# Antibody variants against ribosomal protein uL22

The starting design is an antibody Fv that sits on a mostly helical face of large ribosomal subunit protein uL22 from the FCB group. Every structure and outcome here is computed, and none is measured in an experiment.

Target: MEAQAVLKQIGVPTTKVRQLIDLIRGKPVDEALTILRFSPRPVAKLVEKTLRSAISNGINQDEENPVDADDLYVIRVFADEGRDLKRIRPRARGSADRIRKRHCNLTVVVSDEVN

Starting design: VH: EVQLVQSGAEVKKPGESLKISCKGSGYNFARSLIGWVRQMPGKGLEWMGDIFPRSSLIYYSEKFKVQVTISADKSISTAYLQWSSLKASDTAMYYCARISVLSGIPALYWGQGTLVTVSS VL: DIVMTQTPLSLSVTPGQPASISCRSSQSLYSEALGDSLHWYLQKPGQSPQLLIYEVSNRFEGVPDRFSGSGSGTDFTLKISRVEAEDVGVYYCMQTLQKPYTFGQGTKVEIK

Predicted structure:
């Protein structure tokens, strides 16, 4: 079985998120959580939130045959470029002062089967 | 049933080495964190560090980072706490504890403790 | 490091009377992943610590319902509605939001 969670529009550049999630790709979920809890980076808490959501979705997916969380692996994890949202100041005319804050979308997929 | 069984009490002199053990049973040892906690005589509890045996991820509290070595042997489900040169100030009770990162319930199961006495 | 401060450090209670122990953290213990990561342990004389309450208010299996926990953010409380002789020992709060995990100083509970 597979289950996933997505956290949209994280206010962190995709390259910083990718550095962290590369460490958890393919890991059992308990090891992945441990790696995230060892990380001093603030973004690790957002990755942990998303991973825990994916685990919960997997556990709750089949009420008749619930999956044990201990059997789950991070089979896929990736960050995509999010929408760059700019706030345009209404009273300013002329060249727009656009501040580009990089965002990403984080997807975590867990499964009790390893490809 | 989950059990953590620690090695017996130790009486040592300053400068001697020591390795104490914590054997886990009744669960998947390699996939649980094992933490070490110091309790000095008449004092409270101090987290020393922990290990995830499957991948040998080790955390040390800064206070203990150069004083001890934490290790594990998955093949015999045993974690270790080790000193290369004991000091009198290392006299304390030492506990191991199992931590489940998945459940969020930390230190649910504790070993019985190992009393280490370092005196000249 | 997150500093955990317990008050009082010692408590002498008549059997059947209530007791209340306060724990305050130097920073919020809240995370969206787990809520407030604050737990309570009892160390009876000569024994290893044992879990009473996890994640603020959840009684661990087998813990009597005279024990209750409350609080959020930086301020947490353990209450014993009627203290019994078997409740004697040292109570610790513990945070697991970030490493190193840290404990309060302990509160010794005795029977008068």
């Amino acid at each position: 079985m597979e289950a996933q969670a997505v956290l949209k529009q994280i206010g962190v550049p995709t390259t910083k998120v990718r550095q962290l999630i590369d460490l958890i790709r393919g890991k059992p979920v308990d090891e992945a959580l441990t790696i995230l809890r060892f990380s001093p980076r603030p973004v690790a808490k957002l990755v942990e939130k998303t991973l825990r959501s994916a685990i919960s979705n997997g556990i709750n997916q089949d009420e008749e045959n619930p999956v044990d969380a201990d059997d789950l692996y991070v089979i896929r994890v990736f960050a995509d470029e999010g929408r760059d949202l700019k706030r345009i100041r209404p009273r300013a005319r002329g060249s727009a002062d656009r501040i580009r804050k990089r965002h990403c979308n984080l997807t975590v997929v867990v499964s009790d089967e390893v490809n | 049933e989950v059990q953590l069984v620690q090695s017996g009490a130790e009486v040592k002199k300053p400068g001697e080495s020591l390795k104490i053990s914590c054997k886990g049973s009744g669960y998947n040892f390699a996939r649980s964190l094992i933490g070490w906690v110091r309790q000095m005589p008449g004092k409270g509890l101090e987290w020393m560090g922990d290990i995830f045996p499957r991948s040998s991820l080790i955390y040390y509290s800064e206070k203990f980072k150069v004083q001890v070595t934490i290790s594990a042997d998955k093949s015999i489900s045993t974690a270790y706490l080790q000193w290369s040169s004991l000091k009198a100030s290392d006299t304390a009770m030492y506990y191991c504890a199992r931590i489940s990162v998945l459940s969020g319930i930390p230190a649910l199961y504790w070993g019985q403790g190992t009393l280490v006495t370092v005196s000249s | 490091d997150i500093v955990m401060t317990q008050t009082p450090l010692s408590l002498s209670v008549t059997p059947g009377q209530p007791a209340s122990i306060s724990c305050r953290s130097s920073q919020s213990l809240y995370s969206e992943a787990l809520g407030d990561s604050l737990h309570w342990y009892l160390q009876k004389p000569g024994q290893s610590p044992q879990l009473l309450i996890y994640e603020v208010s959840n009684r661990f299996e087998g813990v009597p319902d005279r024990f209750s926990g409350s609080g959020s953010g930086t301020d947490f409380t353990l209450k014993i509605s009627r203290v019994e002789a078997e409740d004697v020992g040292v109570y610790y709060c513990m945070q697991t939001l970030q490493k190193p995990y840290t404990f309060g100083q302990g509160t010794k509970v005795e029977i008068k």

HC and LC mark the antibody's heavy and light chains, each numbered sequentially. HC loops cover the target's acidic D30 and E31 and its hydrophobic L33, I35 and F38. The LC meets target R37, F38 and the stretch from E48 to R52. Each mutant is made from the best design so far, called the template.

1. HC V101 rests on target L33, and its backbone hydrogen-bonds to target R52. What does HC V101L do? Prediction: It is tolerated, ranking about level with the template, which stays. Leucine keeps those contacts and reaches target T34 and R37, but HC L102 loses its hydrogen bond to target R52, and HC F52 leaves target D30. The gains and losses may cancel.

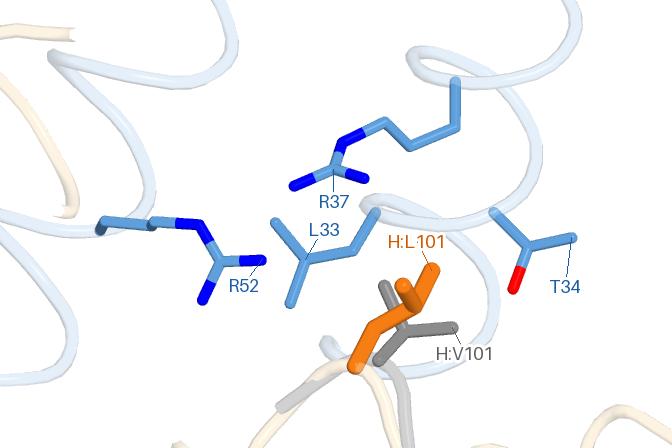
HC V101L beside target L33, T34, R37 and R52, with the old side chain gray, the new one orange and target residues blue. Dashes in these pictures mark polar contacts in a single prediction; some don't hold up in repeat predictions, and the text doesn't count them.

2. HC F52 lies against target D30, E31 and T34, while HC V101 meets target L33 and R52. How does HC F52Q + HC V101S fare? Prediction: Computed binding goes down sharply. No reliable pose emerges, so the new contacts are unknown. Making two hydrophobic side chains polar probably costs packing, though neither mutation can be blamed alone.

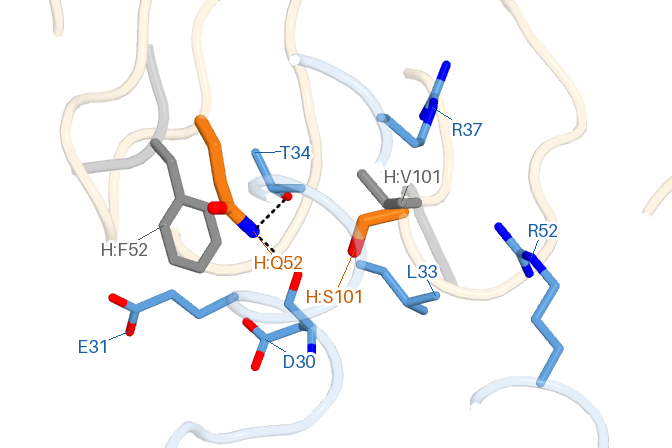
HC F52Q + HC V101S with target D30, E31, L33, T34, R37 and R52.

3. HC R31 touches target P28, forms a salt bridge with target D30 and hydrogen-bonds to the target D70 backbone. LC A33 sits against target E48 and K49. What follows from HC R31V + LC A33H? Prediction: The pair is predicted to be very damaging. The antibody cannot be placed with confidence. Valine cannot supply arginine's polar bonds, and histidine may crowd the helix, but their effects are not separated.

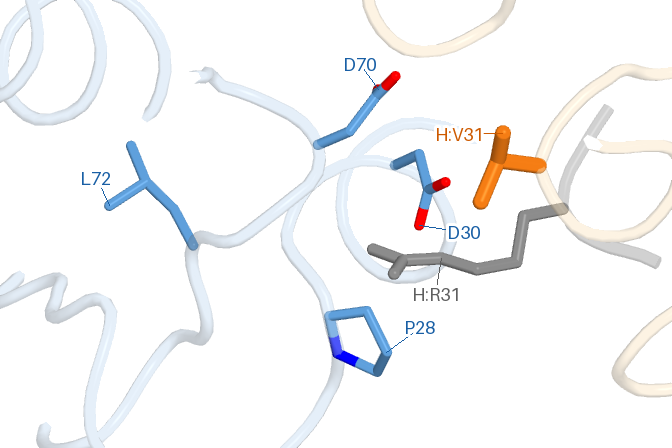
HC R31V, overlaid on the template's pose, with target P28, D30, D70 and L72.

4. HC F52 contacts target T34 and two target acids, D30 and E31. What happens with HC F52R? Prediction: This mutant ranks far worse. With no dependable structure, the reason is a guess: the position may need nonpolar packing more than an opposite charge.

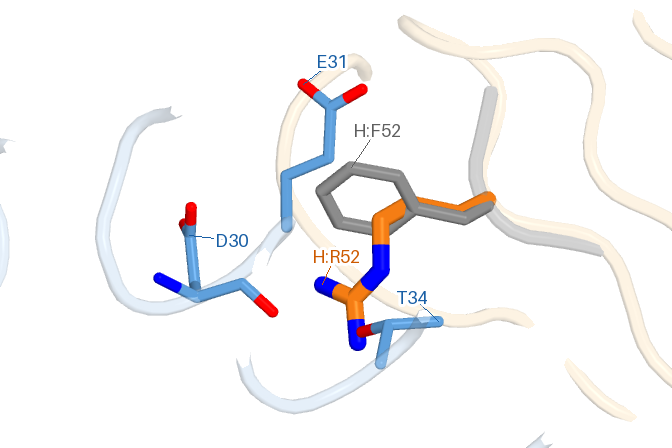
HC F52R, overlaid on the template's pose, with target D30, E31 and T34.

5. Take HC F52, on target D30, E31 and T34, together with HC V101, on target L33 and R52. Where does HC F52L + HC V101L land? Prediction: It is computed to be unfavorable. HC L52 keeps target E31 and T34 but not D30, while HC L101 makes the contacts it made alone. Since HC V101L alone is neutral, the cost here likely comes from losing the aromatic ring.

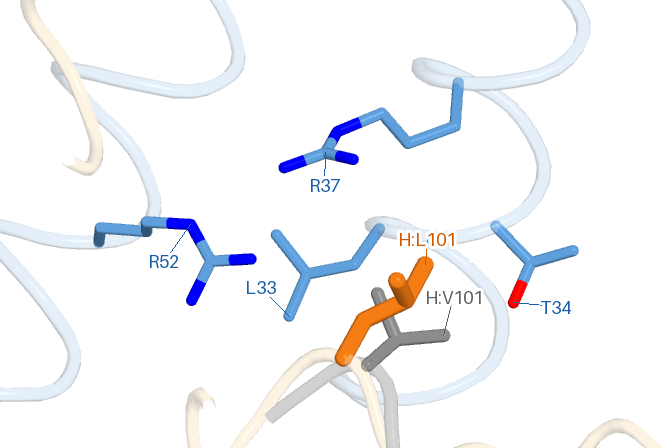
HC V101L in the double mutant, with target L33, T34, R37 and R52.

6. LC E32 forms a salt bridge with target K49, and LC A33 touches target E48 and K49. What comes of LC E32R + LC A33S? Prediction: The pair is predicted to destabilize the complex greatly. Its pose is uncertain. Arginine may be repelled by the target's lysine, although the serine could also contribute.

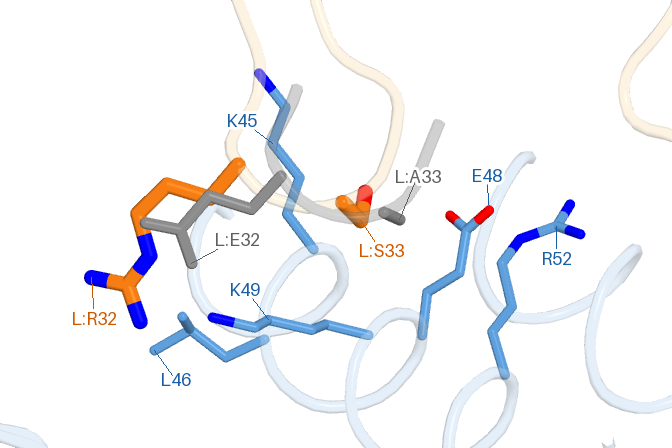
LC E32R + LC A33S with target K45, L46, E48, K49 and R52.

7. HC R31 engages target P28, D30 and D70. What is the effect of HC R31K? Prediction: Computed binding goes down. Lysine only grazes target D30 and D70, without the salt bridge or hydrogen bond. In this template, positive charge alone apparently cannot stand in for arginine's reach and bonding geometry.

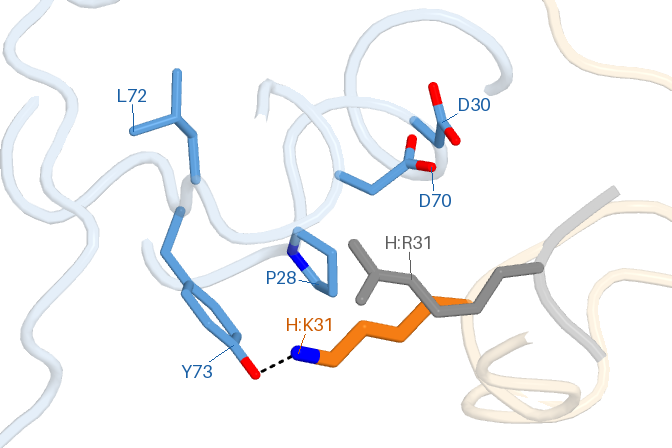
HC R31K with target P28, D30, D70, L72 and Y73.

8. LC L34 touches only target R52, and HC F52 covers target D30, E31 and T34. How does HC F52L + LC L34F compare? Prediction: It ranks better and becomes the template. LC F34 spreads across target K45, E48, K49 and R52, while HC L52 holds target E31 and T34. Elsewhere, HC R54 switches its salt bridge from target E31 to D30, HC D50 meets target F38, and LC E32 loses its salt bridge. The new ring probably drives the gain by lying on the hydrocarbon stems of charged side chains, but it is not tested alone.

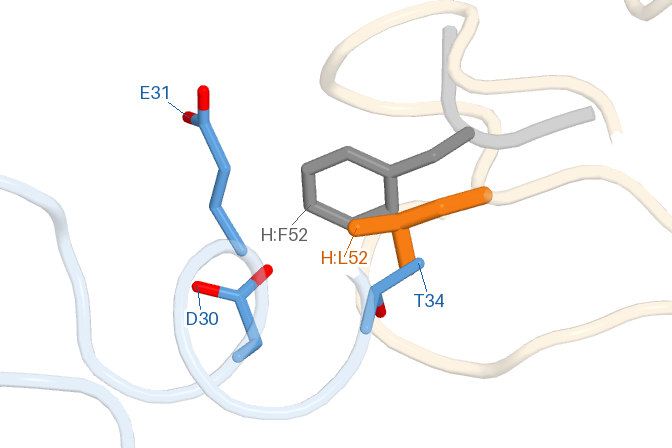
HC F52L with target D30, E31 and T34.

9. HC R31 now lies against target D30 and D70, bonding to the latter's backbone, and HC L57 rests on target T34. What about HC R31Y + HC L57N? Prediction: The combination is computed to be strongly unfavorable. No trustworthy pose is available to explain it. A bulky tyrosine, the loss of leucine's hydrophobic surface, or both may be responsible.

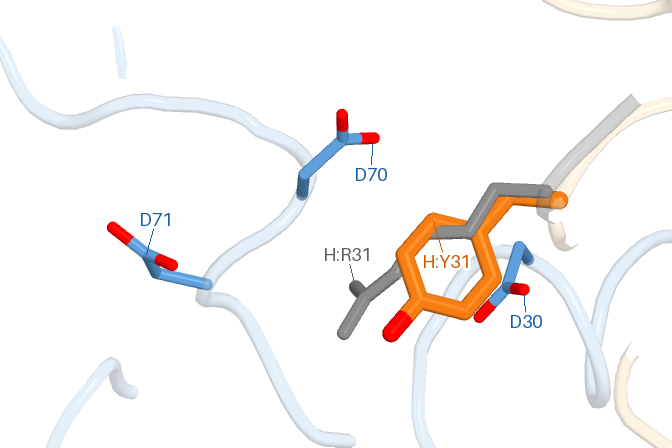
HC R31Y, overlaid on the template's pose, with target D30, D70 and D71.

10. LC K99 leans on target F38. What does LC K99Y bring? Prediction: The mutation is predicted to be advantageous, and it joins the template. Tyrosine contacts both R37 and F38 of the target, and LC Y101 gains a hydrogen bond to target R37. An aromatic ring plausibly suits this patch better than a positive charge beside the target's arginine.

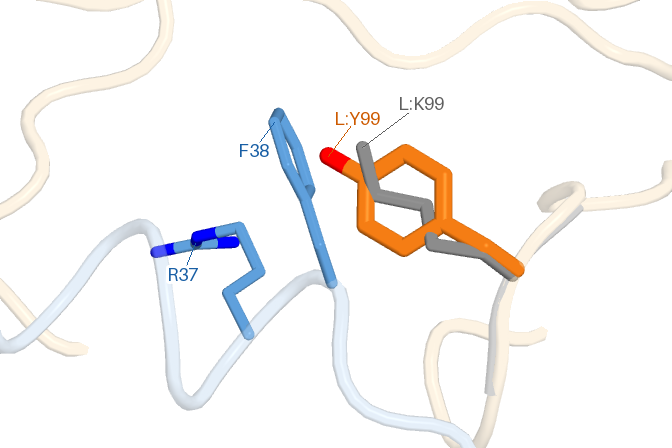
LC K99Y with target R37 and F38.

11. In this template, HC R31 has a salt bridge to target D30 and a hydrogen bond to the target D70 backbone. How does HC R31S rank? Prediction: Computed binding is essentially unchanged, and the template stays. Serine hydrogen-bonds to target D30, HC L52 and HC R54 close in on that residue, and HC N28 reaches target D70. A small side chain may let its neighbors compensate in a way that lysine did not in the earlier template.

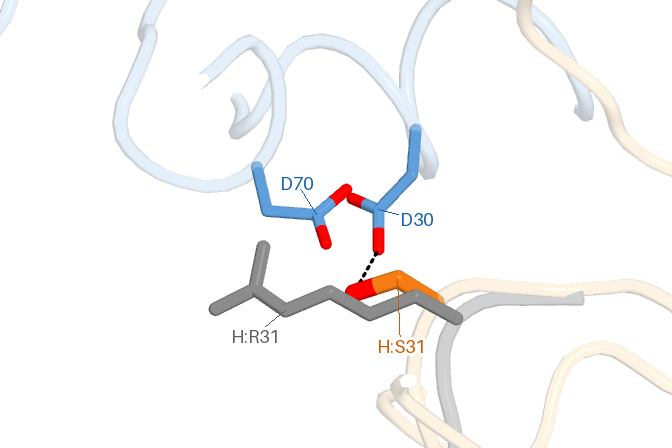
HC R31S with target D30 and D70.

12. HC G104, in the third HC loop, just brushes target R52. What happens with HC G104R? Prediction: Computed binding goes up, making this mutant the template. The arginine forms a salt bridge with target E48 and lies along target R52, while HC S100 gains a backbone hydrogen bond to target R37. These additions seem to outweigh the cost of bringing two positive charges close together.

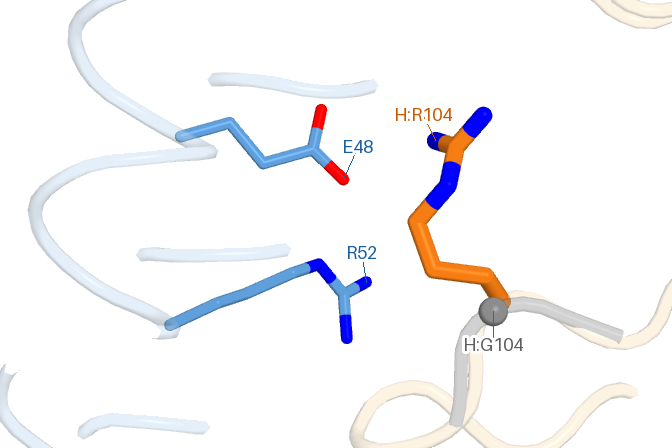
HC G104R with target E48 and R52.

13. HC I58 makes only glancing contact with target F38. What does HC I58G do? Prediction: It is tolerated without clear gain, so the template is kept. Glycine is just as marginal a contact, and HC L57 picks up target I35. The side chain at HC position 58 probably contributes little to the interface.

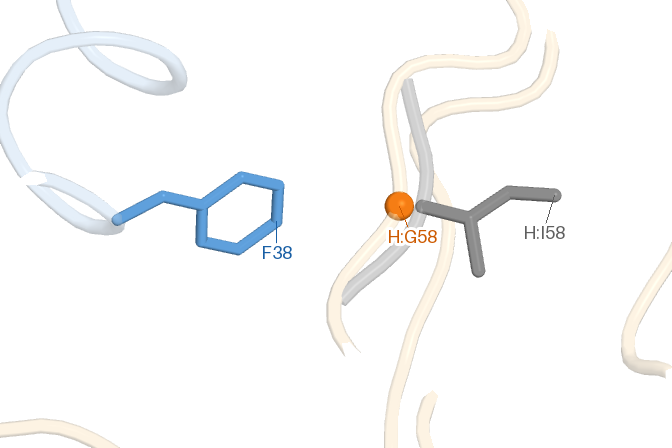
HC I58G with target F38.

14. LC F34 spans target K45, E48, K49 and R52, while HC I58 skims target F38. Where does HC I58V + LC F34R land? Prediction: The pair is predicted to destabilize the complex. HC V58 remains peripheral, and LC R34 scarcely reaches target E48. HC R104 loses its salt bridge and packing, and HC S100 its hydrogen bond. Because even glycine is accepted at HC position 58, the likelier cause is trading the ring for another positive charge in an already basic area.

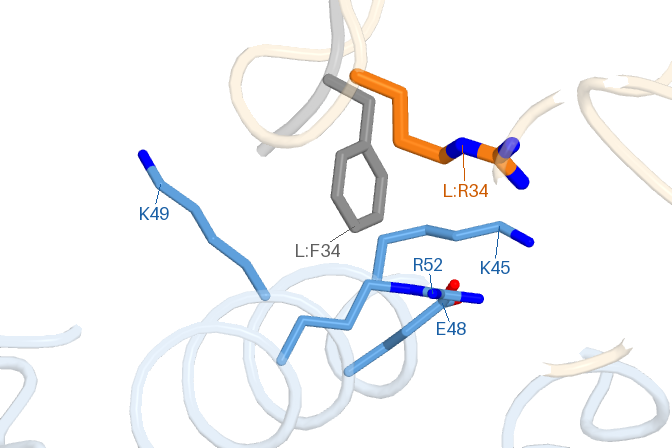
LC F34R with target K45, E48, K49 and R52.

15. HC R31 contacts target D30 and D70, and the HC S100 backbone bonds to target R37. What follows from HC R31I + HC S100E? Prediction: The mutant ranks about the same, leaving the template in place. Isoleucine still touches both target acids, without the hydrogen bond, and glutamate hardly meets target R37. HC L57 gains target I35, but the contacts do not fully explain why losing two hydrogen bonds costs so little.

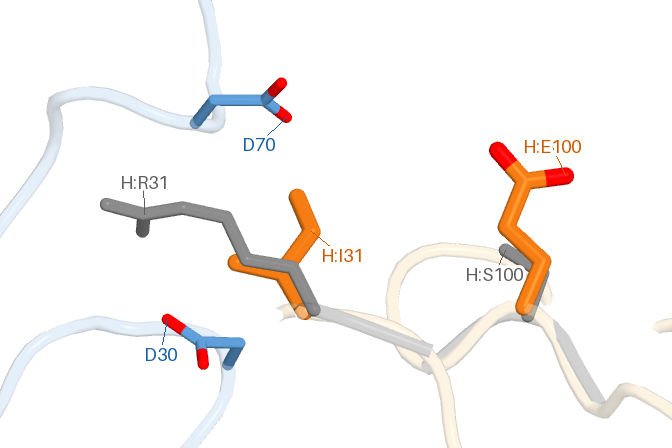
HC R31I + HC S100E with target D30 and D70.

The best design overall is mutant 12, which carries HC F52L + HC G104R + LC L34F + LC K99Y. It ranks far better than the start, and its interface is modelled with confidence.

Final design: VH: EVQLVQSGAEVKKPGESLKISCKGSGYNFARSLIGWVRQMPGKGLEWMGDILPRSSLIYYSEKFKVQVTISADKSISTAYLQWSSLKASDTAMYYCARISVLSRIPALYWGQGTLVTVSS VL: DIVMTQTPLSLSVTPGQPASISCRSSQSLYSEAFGDSLHWYLQKPGQSPQLLIYEVSNRFEGVPDRFSGSGSGTDFTLKISRVEAEDVGVYYCMQTLQYPYTFGQGTKVEIK

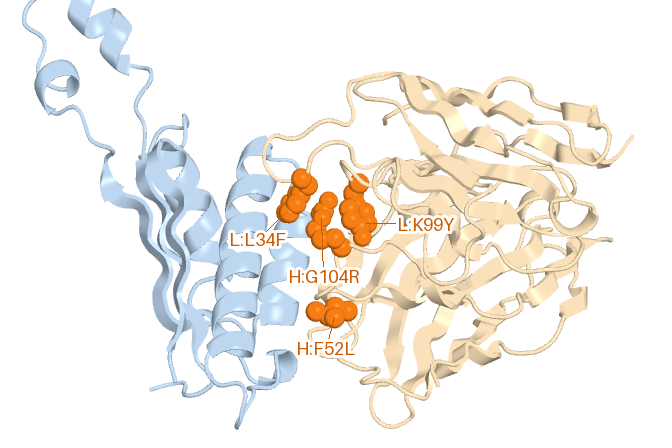
The whole final complex, with the target pale blue, the antibody pale orange and side chains that differ from the start as orange spheres.

What, then, does this target want? The predictions favor aromatic side chains at two places: LC F34 across target K45, E48, K49 and R52, and LC Y99 against target R37 and F38. They also favor HC R104 as a partner for target E48. Around these, the modelled interface keeps HC L33 and HC Y59 on target F38, HC R54 paired with target D30, and the backbones of HC V101 and HC L102 bonded to target R52.

Hydrophobic residues appear preferred at HC position 52 (phenylalanine or leucine, with no evidence that leucine is better) and HC position 101 (valine or leucine). HC position 58 seems permissive. HC position 31 depends on context: later templates accept serine, or isoleucine alongside HC S100E, whereas lysine ranks worse in the starting design.

The predictions argue against arginine at HC position 52 and, from paired mutations only, against arginine at LC positions 32 and 34 and polar replacements at HC positions 52, 57 and 101. On this charged face, they favor packing against the target's side chains, with new charge added where it can reach a specific partner.